# Substitution by substitution: a minibinder for a prevent-host-death protein

The target is a prevent-host-death family protein from *Actinocrispum wychmicini*.

Target sequence: MEPMPPMVSGRNPVADYLETIATTTIPVLIDRIRQGDATRELYREGRAVLLTAEAMLWLDELDMQEPGSV

Starting minibinder: KKKKKKLRKKIKEKMKEAIKIAKRIFSKINFVVDFMDKVRGDGKPDDEALDTIESAIDTVQKNVDKLKKIVDMIAELAAKLAKEEQ

The predicted pose of the binder on its target:
Amino acid sequence: MEPMPPMVSGRNPVADYLETIATTTIPVLIDRIRQGDATRELYREGRAVLLTAEAMLWLDELDMQEPGSV
Amino acid sequence: KKKKKKLRKKIKEKMKEAIKIAKRIFSKINFVVDFMDKVRGDGKPDDEALDTIESAIDTVQKNVDKLKKIVDMIAELAAKLAKEEQ
């Protein structure tokens, strides 16, 4: 838990990852494809960040299994 | 009352939507890269192959625009949630 940024800090790391993907990673990939450049490593890195964001979101939902312990 | 819980739920729903669109974008990019490899291997990109690549890039760009809109909505909802937590 300590090695990862906490989701409860008011900054949402999933949102930050999604913004980076949308505004940086994917546009760079498109630009490189248009230049005919090799893009597989950047694609793999971007996909890994996306899957990390998905995993963080799923783990947050599991932690949100607030037991009905009243 | 339960506004904070509704905002958190809506933010999560939008994040799931954004992830889904981003997965579609990466899948399309993978298709384009694989297609380009096949065309280069043949050594003869014709006009139809070039049109296919350009059409796929246009589709990716449209999905990126959609993704950016969802990311903006997430930021707006998060700001609204932060105000509710004051």

Every structure here is a computer model, and every binding outcome is a prediction drawn from those models, not a measurement.

## 1. Positions 16, 34, 57 and 60

Binder Lys16 and Asp34 form salt bridges with target Glu61 and Arg40. Binder Ile57 rests against target Ile33 and Arg34, and binder Val60 against target Ile30. Would you expect Lys16 to Phe, Asp34 to Thr, Ile57 to Asp and Val60 to Met to loosen the binder's hold?

No, the predicted hold is about the same, so the starting design remains the running best. Phe16 lies against target Leu57 and Trp58, Asp57 pairs with target Arg34, and Met60 still meets target Ile30, while Thr34 has no lasting partner. Gains and losses may simply cancel.

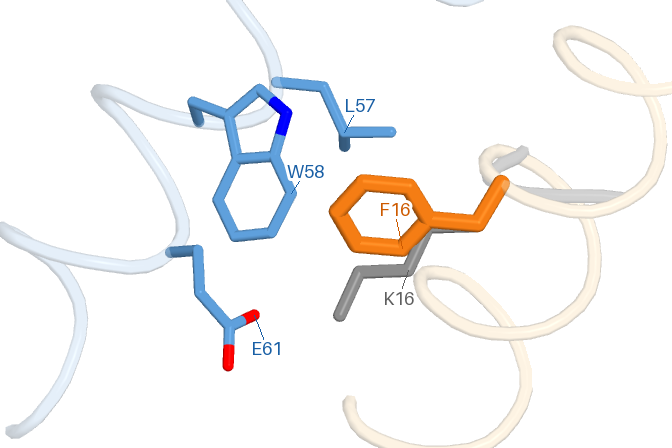
Binder Lys16 to Phe near target Leu57, Trp58 and Glu61, with the old side chain gray, the new one orange and target residues blue. Dashes in these pictures mark polar contacts in a single prediction; only those that persist from model to model count as bonds in the text.

## 2. Positions 25, 26, 30 and 68

Binder Phe26 nestles among target Ile21, Ile26, Leu29, Tyr43, Gly46, Arg47 and Leu50. Binder Ile25, Asn30 and Lys68 touch target Ile26, Tyr43 and Ala22, respectively. Does binding get worse or better with Ile25 to Leu, Phe26 to Ala, Asn30 to Tyr and Lys68 to Val?

Far worse, the prediction says, and the model cannot place the binder reliably. Emptying the largely hydrophobic pocket around the Phe26 ring is a plausible cause, though the other substitutions may contribute.

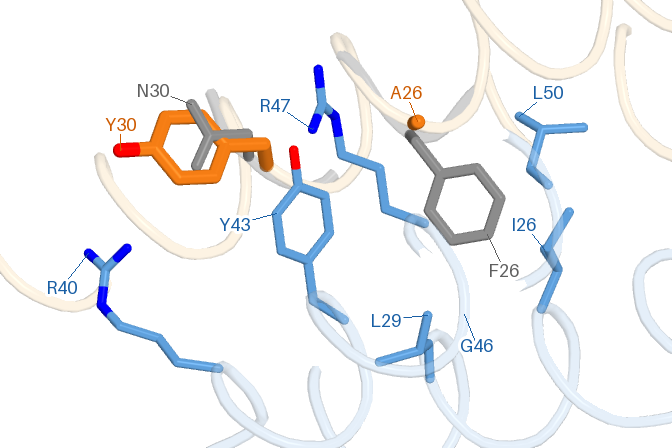
Binder Phe26 to Ala and Asn30 to Tyr, overlaid on the earlier design's pose near target Ile26, Tyr43 and Leu50.

## 3. Positions 25, 26, 34 and 68

Binder Ile25 touches target Ile26, Phe26 fills its pocket, Asp34 pairs with target Arg40, and Lys68 leans on target Ala22. What do Ile25 to Ala, Phe26 to Val, Asp34 to Glu and Lys68 to Met do to affinity?

They reduce predicted affinity sharply, leaving no trustworthy arrangement of the complex. Valine is hydrophobic but short, so it probably cannot reach as deep as the ring, and Ala25 removes neighboring bulk as well.

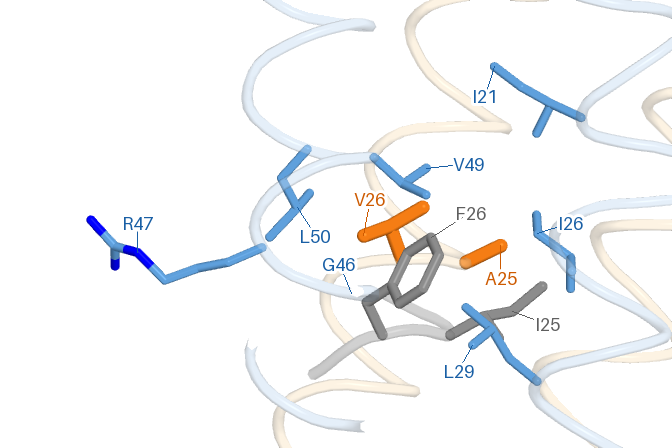
Binder Phe26 to Val and Ile25 to Ala, with target Ile21, Ile26, Leu29 and Leu50.

## 4. Positions 19, 23, 58 and 68

Binder Ile19 sits against target Leu18, Leu50 and Glu54, and binder Lys23 touches that same Leu50 while pairing with that Glu54. Binder Asp58 grazes target Arg34, and Lys68 meets target Ala22. Any binding benefit from Ile19 to Met, Lys23 to Leu, Asp58 to Glu and Lys68 to Glu?

None. The set is a large predicted liability, with no dependable docking. Leucine cannot keep the salt bridge, and flexible methionine may fit less snugly than isoleucine, but neither is tested alone.

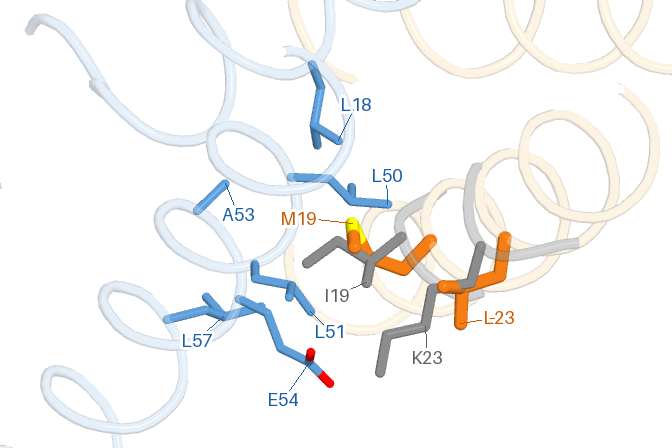
Binder Ile19 to Met and Lys23 to Leu, overlaid on the earlier design's pose near target Leu18, Leu50 and Glu54.

## 5. Positions 12, 29, 40 and 64

Binder Lys12 pairs with target Asp60, and binder Arg40 hydrogen bonds to the backbone of target Gly36. Binder Ile29 and Val64 touch target Leu29 and Ile26. Should Lys12 to Arg, Ile29 to Leu, Arg40 to Lys and Val64 to Thr be avoided?

No, they boost predicted binding, and this mutant becomes the running best. Arg12 keeps the salt bridge and also lies along target Leu57, Glu61 and Met64. Binder Leu29 reaches target Tyr43, Thr64 stays on target Ile26, and Lys40 only brushes target Ala38. Arginine's broader coverage may help, although the credit belongs to the set.

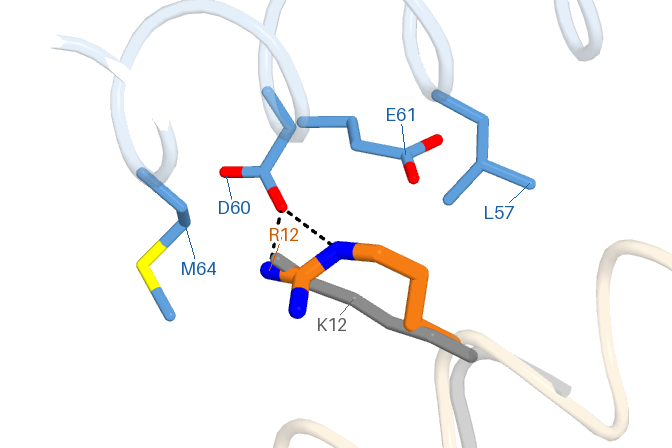
Binder Lys12 to Arg, with target Leu57, Asp60, Glu61 and Met64.

## 6. Position 25

Binder Ile25 makes a hydrophobic contact with target Ile26. Would you expect Ile25 to Glu to loosen the hold?

Yes, the modeled hold loosens. Glu25 hardly reaches target Ile26, and binder Leu29 loses target Tyr43. A salt bridge appears between binder Glu54 and target Arg34 but evidently does not compensate. A carboxylate prefers water, which probably makes it a poor partner for this oily patch.

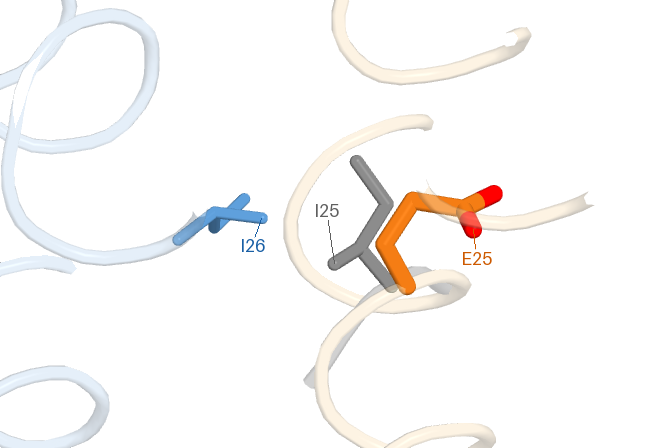
Binder Ile25 to Glu beside target Ile26.

## 7. Positions 18, 19, 23 and 25

Binder Ala18 and Ile19 share target Leu18, with Ile19 also touching target Leu50 and Glu54. Binder Lys23 pairs with that glutamate, and Ile25 meets target Ile26. Is binding worse or better with Ala18 to Thr, Ile19 to Val, Lys23 to Leu and Ile25 to Thr?

Much worse, most likely. Both threonines keep the old contacts, but Val19 falls short of target Leu50, and Leu23 touches that leucine at the cost of the salt bridge. As in mutant 4, altering positions 19 and 23 accompanies a large predicted loss, which suggests that at least one of them matters.

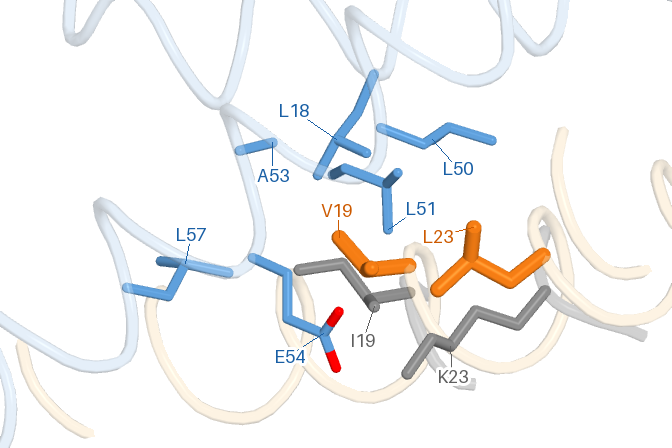
Binder Ile19 to Val and Lys23 to Leu, with target Leu18, Leu50 and Glu54.

## 8. Position 33

Binder Val33 rests on target Arg40. It is a basic question, but what does Val33 to Ile do to affinity?

It raises predicted affinity, and Ile33 joins the running best. The new side chain settles against target Tyr43, and binder Phe26 gains a backbone hydrogen bond to the same tyrosine. The extra methyl group probably fills space beside the aromatic ring while preserving valine's branched shape.

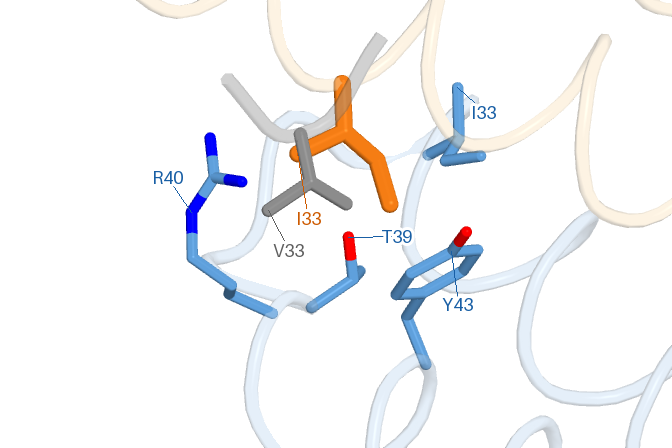
Binder Val33 to Ile, with target Ile33, Arg40 and Tyr43.

## 9. Position 75

Binder Ala75, on the second helix, has no consistent contact with the target. Any binding benefit from Ala75 to Phe?

No predicted benefit and no harm, so alanine stays. Phe75 reaches target Arg11, Ala15 and Glu19, but this mostly charged surface may offer an aromatic ring little reward.

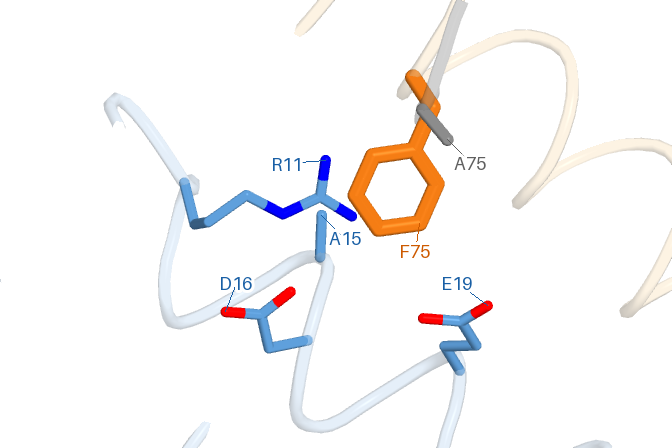
Binder Ala75 to Phe, with target Arg11, Ala15 and Glu19.

## 10. Positions 26, 30, 54 and 60

Binder Phe26 occupies its pocket, with Asn30 beside it on target Tyr43. Binder Glu54 pairs with target Arg34, and Val60 touches target Ile30. Should Phe26 to Leu, Asn30 to Tyr, Glu54 to Tyr and Val60 to Thr be avoided?

As a set, yes: predicted binding drops. Leu26 retains only target Tyr43 and Leu50, and Tyr54 finds no stable partner. Tyr30 and Thr60 keep the old contacts, but binder Leu29 and Ile33 both leave target Tyr43. An underfilled pocket and the lost salt bridge could each contribute.

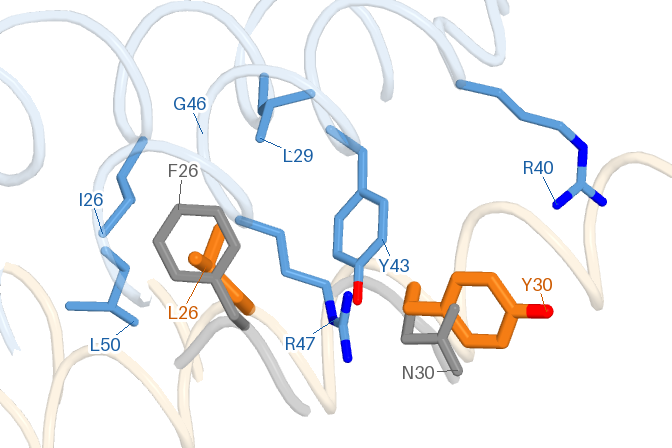
Binder Phe26 to Leu and Asn30 to Tyr, with target Ile26, Tyr43 and Leu50.

## 11. Position 29

Binder Leu29 fits against target Leu29 and Tyr43. Would you expect Leu29 to Lys to loosen the hold?

Yes, the predicted hold loosens greatly, and the model finds no convincing placement. This lone substitution would put a charge between a leucine and an aromatic ring, where shedding water is likely to be costly.

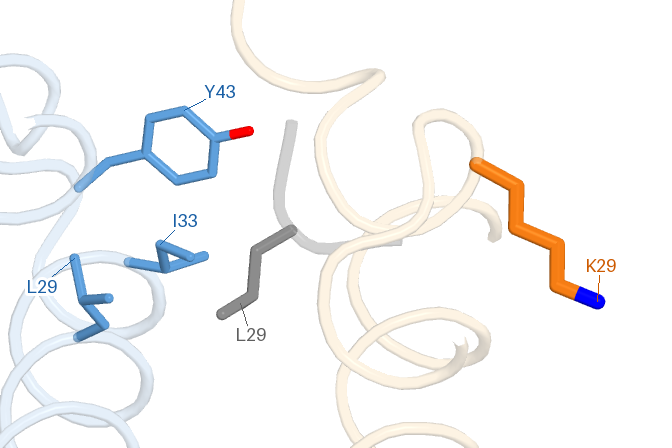
Binder Leu29 to Lys, overlaid on the earlier design's pose near target Leu29, Ile33 and Tyr43.

## 12. Positions 15, 34, 57 and 78

Binder Met15 touches target Asn12, Val14, Ala15, Leu18 and Leu57. Binder Asp34 pairs with target Arg40, Ile57 meets target Ile33, and Ala78 has no regular partner. Does binding get worse or better with Met15 to Gln, Asp34 to Asn, Ile57 to Leu and Ala78 to Leu?

Better, the model predicts, and all four enter the running best. Gln15 hydrogen bonds to target Asn12 while staying against target Val14, Leu18 and Leu57. Asn34 hydrogen bonds to target Arg40, binder Leu57 spans target Ile33 and Arg34, and Leu78 reaches target Asn12. Glutamine may suit a spot that is part polar and part hydrophobic, but its share of the gain is unknown.

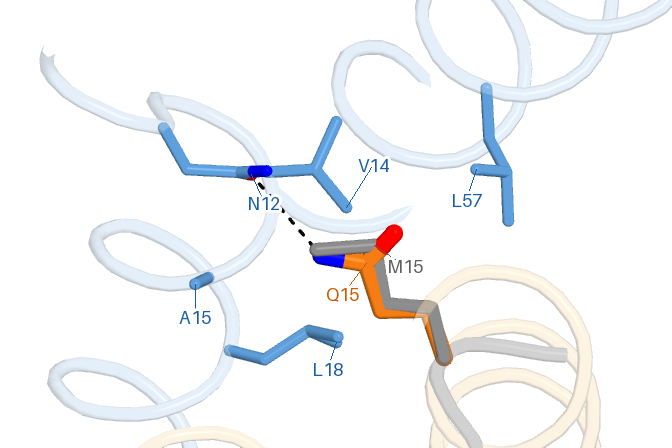
Binder Met15 to Gln, with target Asn12, Val14, Leu18 and Leu57.

## 13. Positions 12, 26, 30 and 67

Binder Arg12 pairs with target Asp60, Phe26 fills its pocket, and Asn30 and Leu67 touch target Tyr43 and Ala22. What do Arg12 to Leu, Phe26 to Asn, Asn30 to Gln and Leu67 to Phe do to affinity?

They cut predicted affinity steeply, and the binder's position becomes uncertain. Small, polar asparagine seems a poor match for the pocket, and Leu12 cannot form a salt bridge. The other substitutions may add to the damage.

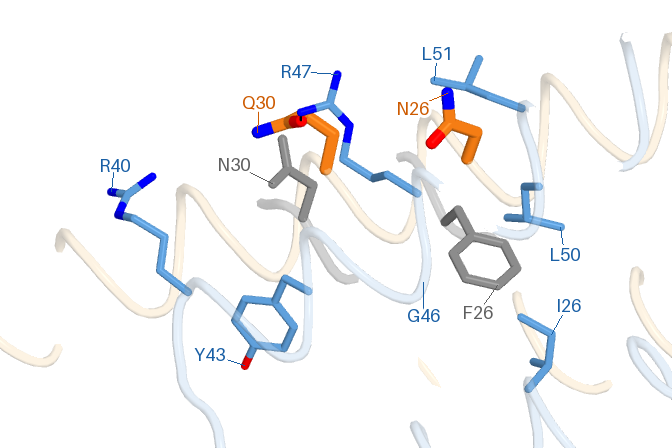
Binder Phe26 to Asn and Asn30 to Gln, with target Ile26, Tyr43 and Leu50.

## 14. Position 61

Binder Gln61 just skims target Ile30. Any binding benefit from Gln61 to Glu?

No benefit and no harm in the prediction, so glutamine stays. The new glutamate forms a salt bridge with target Arg34. Binder Glu54 and Asp58 already pair with that arginine, so another acid may add little.

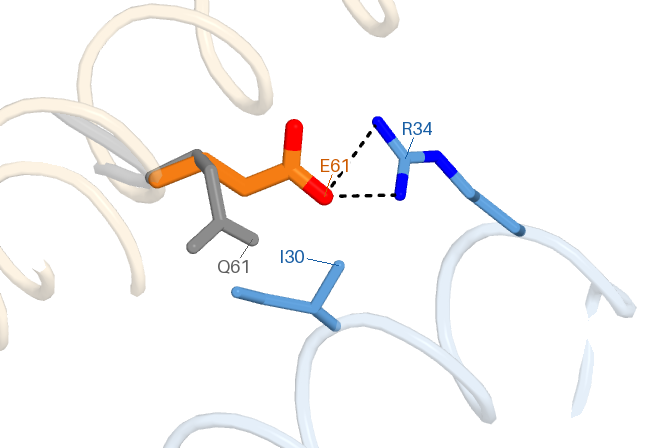
Binder Gln61 to Glu, with target Ile30 and Arg34.

## 15. Position 73

Binder Met73 makes no sustained contact with the target. Should Met73 to Arg be avoided?

Not necessarily; it is predicted to be neutral, and the running best is unchanged. Arg73 does not engage the target either, which probably explains why the added charge is tolerated.

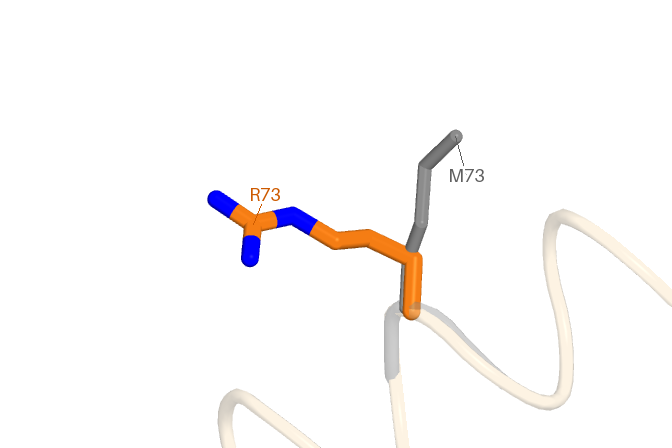
Binder Met73 to Arg, with no target residue near enough to draw.

## 16. Position 71

Binder Val71 touches target Leu18 and Glu19. Would you expect Val71 to Leu to loosen the hold?

No, the computed hold is essentially unchanged, and valine stays. Leu71 keeps target Leu18 but loses Glu19, while binder Gln15 and Ala18 slip off that leucine and Lys68 picks up target Thr23. The larger side chain seems only to reshuffle the packing.

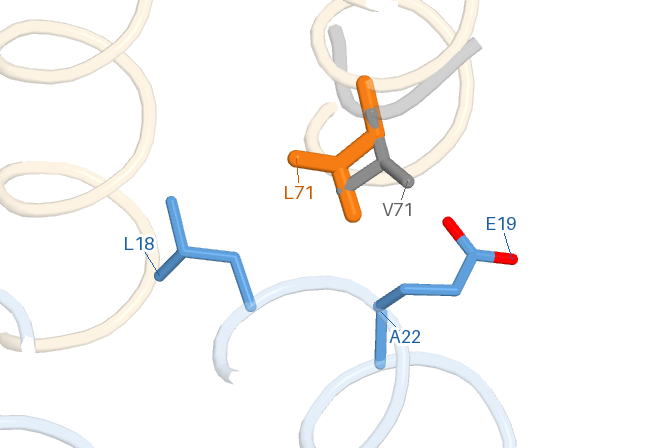
Binder Val71 to Leu, with target Leu18, Glu19 and Ala22.

## 17. Positions 25, 32, 33 and 71

Binder Ile25, Val32 and Ile33 touch target Ile26, Ile33 and Tyr43, respectively, and Val71 meets target Leu18 and Glu19. Is binding worse or better with Ile25 to Trp, Val32 to Ala, Ile33 to Ala and Val71 to Ile?

Far worse, most likely. Ile71 keeps valine's contacts, but Trp25 finds no steady partner, and both alanines sit on target Ile33. Target Tyr43 loses its packing with binder positions 29 and 33 and its backbone hydrogen bond with Phe26. Weakening that cluster is a plausible explanation, consistent with mutant 8.

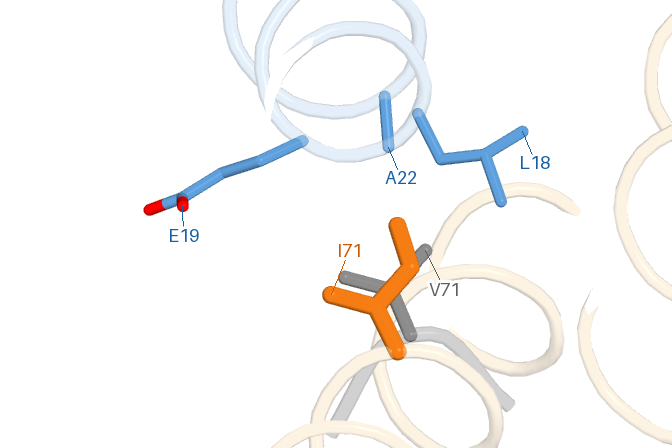
Binder Val71 to Ile, with target Leu18, Glu19 and Ala22.

## 18. Position 36

Binder Met36 lies over target Ile33 and Gly36. What does Met36 to Ile do to affinity?

It leaves predicted affinity about where it was, and methionine is kept. Ile36 only grazes target Ile33, which suggests that methionine's longer reach contributes little here.

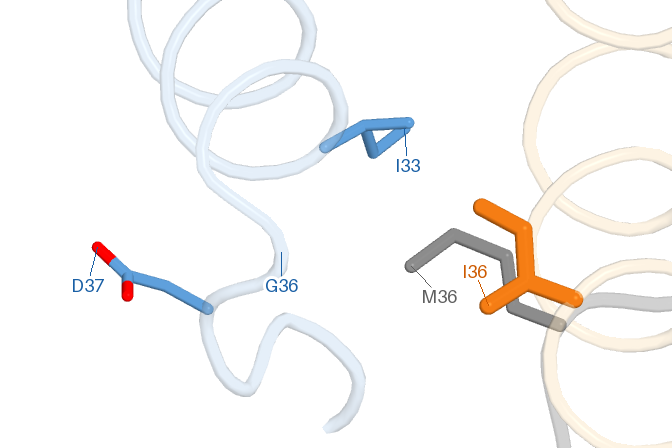
Binder Met36 to Ile, with target Ile33, Gly36 and Asp37.

## 19. Position 30

Binder Asn30 sits against target Tyr43. Any binding benefit from Asn30 to Asp?

Neither benefit nor harm is predicted, so asparagine stays. Asp30 keeps the tyrosine contact, probably because the two side chains are so similar in shape. Binder Lys40 gains a hydrogen bond to the backbone of target Gly36, with no evident payoff.

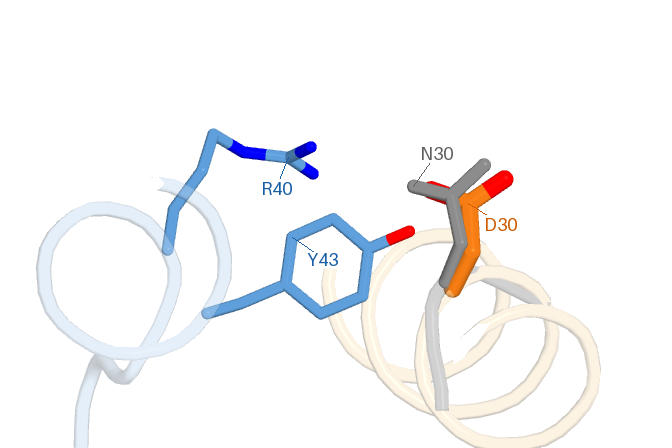
Binder Asn30 to Asp, with target Arg40 and Tyr43.

## What this target wants

The best design overall is mutant 12, which also carries the substitutions of mutants 5 and 8. It is predicted to bind far better than the starting design, with a confidently modeled interface.

Final minibinder: KKKKKKLRKKIREKQKEAIKIAKRIFSKLNFVINFMDKVKGDGKPDDEALDTIESALDTVQKNTDKLKKIVDMIAELLAKLAKEEQ

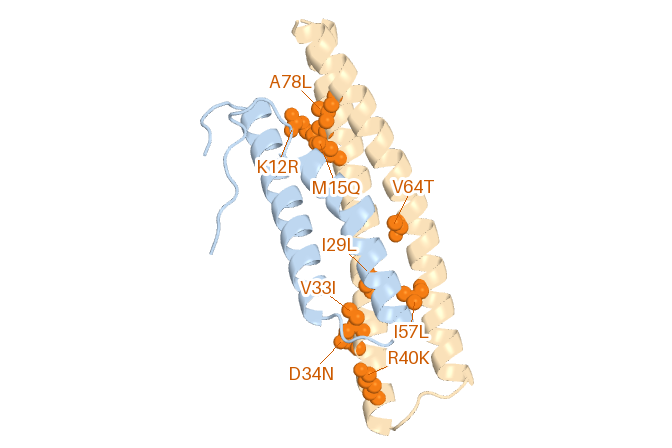
The final complex, with the target pale blue, the binder pale orange and side chains that differ from the start as orange spheres.

The predictions favor a hydrophobic center on the binder's first helix: Ile25 on target Ile26, Phe26 in the pocket between target Ile26, Tyr43 and Leu50, and Leu29 and Ile33 against target Tyr43. Single substitutions give the clearest evidence, favoring isoleucine over valine at 33 and disfavoring glutamate at 25 and lysine at 29. Every mutant that replaces Phe26 fares worse, though always with other changes alongside. Binder Ile19 and Lys23, by target Leu50 and Glu54, look worth keeping with the same caveat.

Around that center, the models favor polar partners matched to the target: binder Arg12 for target Asp60, Gln15 for target Asn12, and Asn34 and Asp37 for target Arg40. On the second helix, the favored design puts acids by target Arg34 and leucines at binder positions 57 and 78. None of these is tested alone.

The substitutions tried singly at binder positions 30, 36, 61, 71, 73 and 75 make little predicted difference, even when they add contacts. Above all, the predictions favor keeping the center filled, and avoiding smaller or charged side chains there.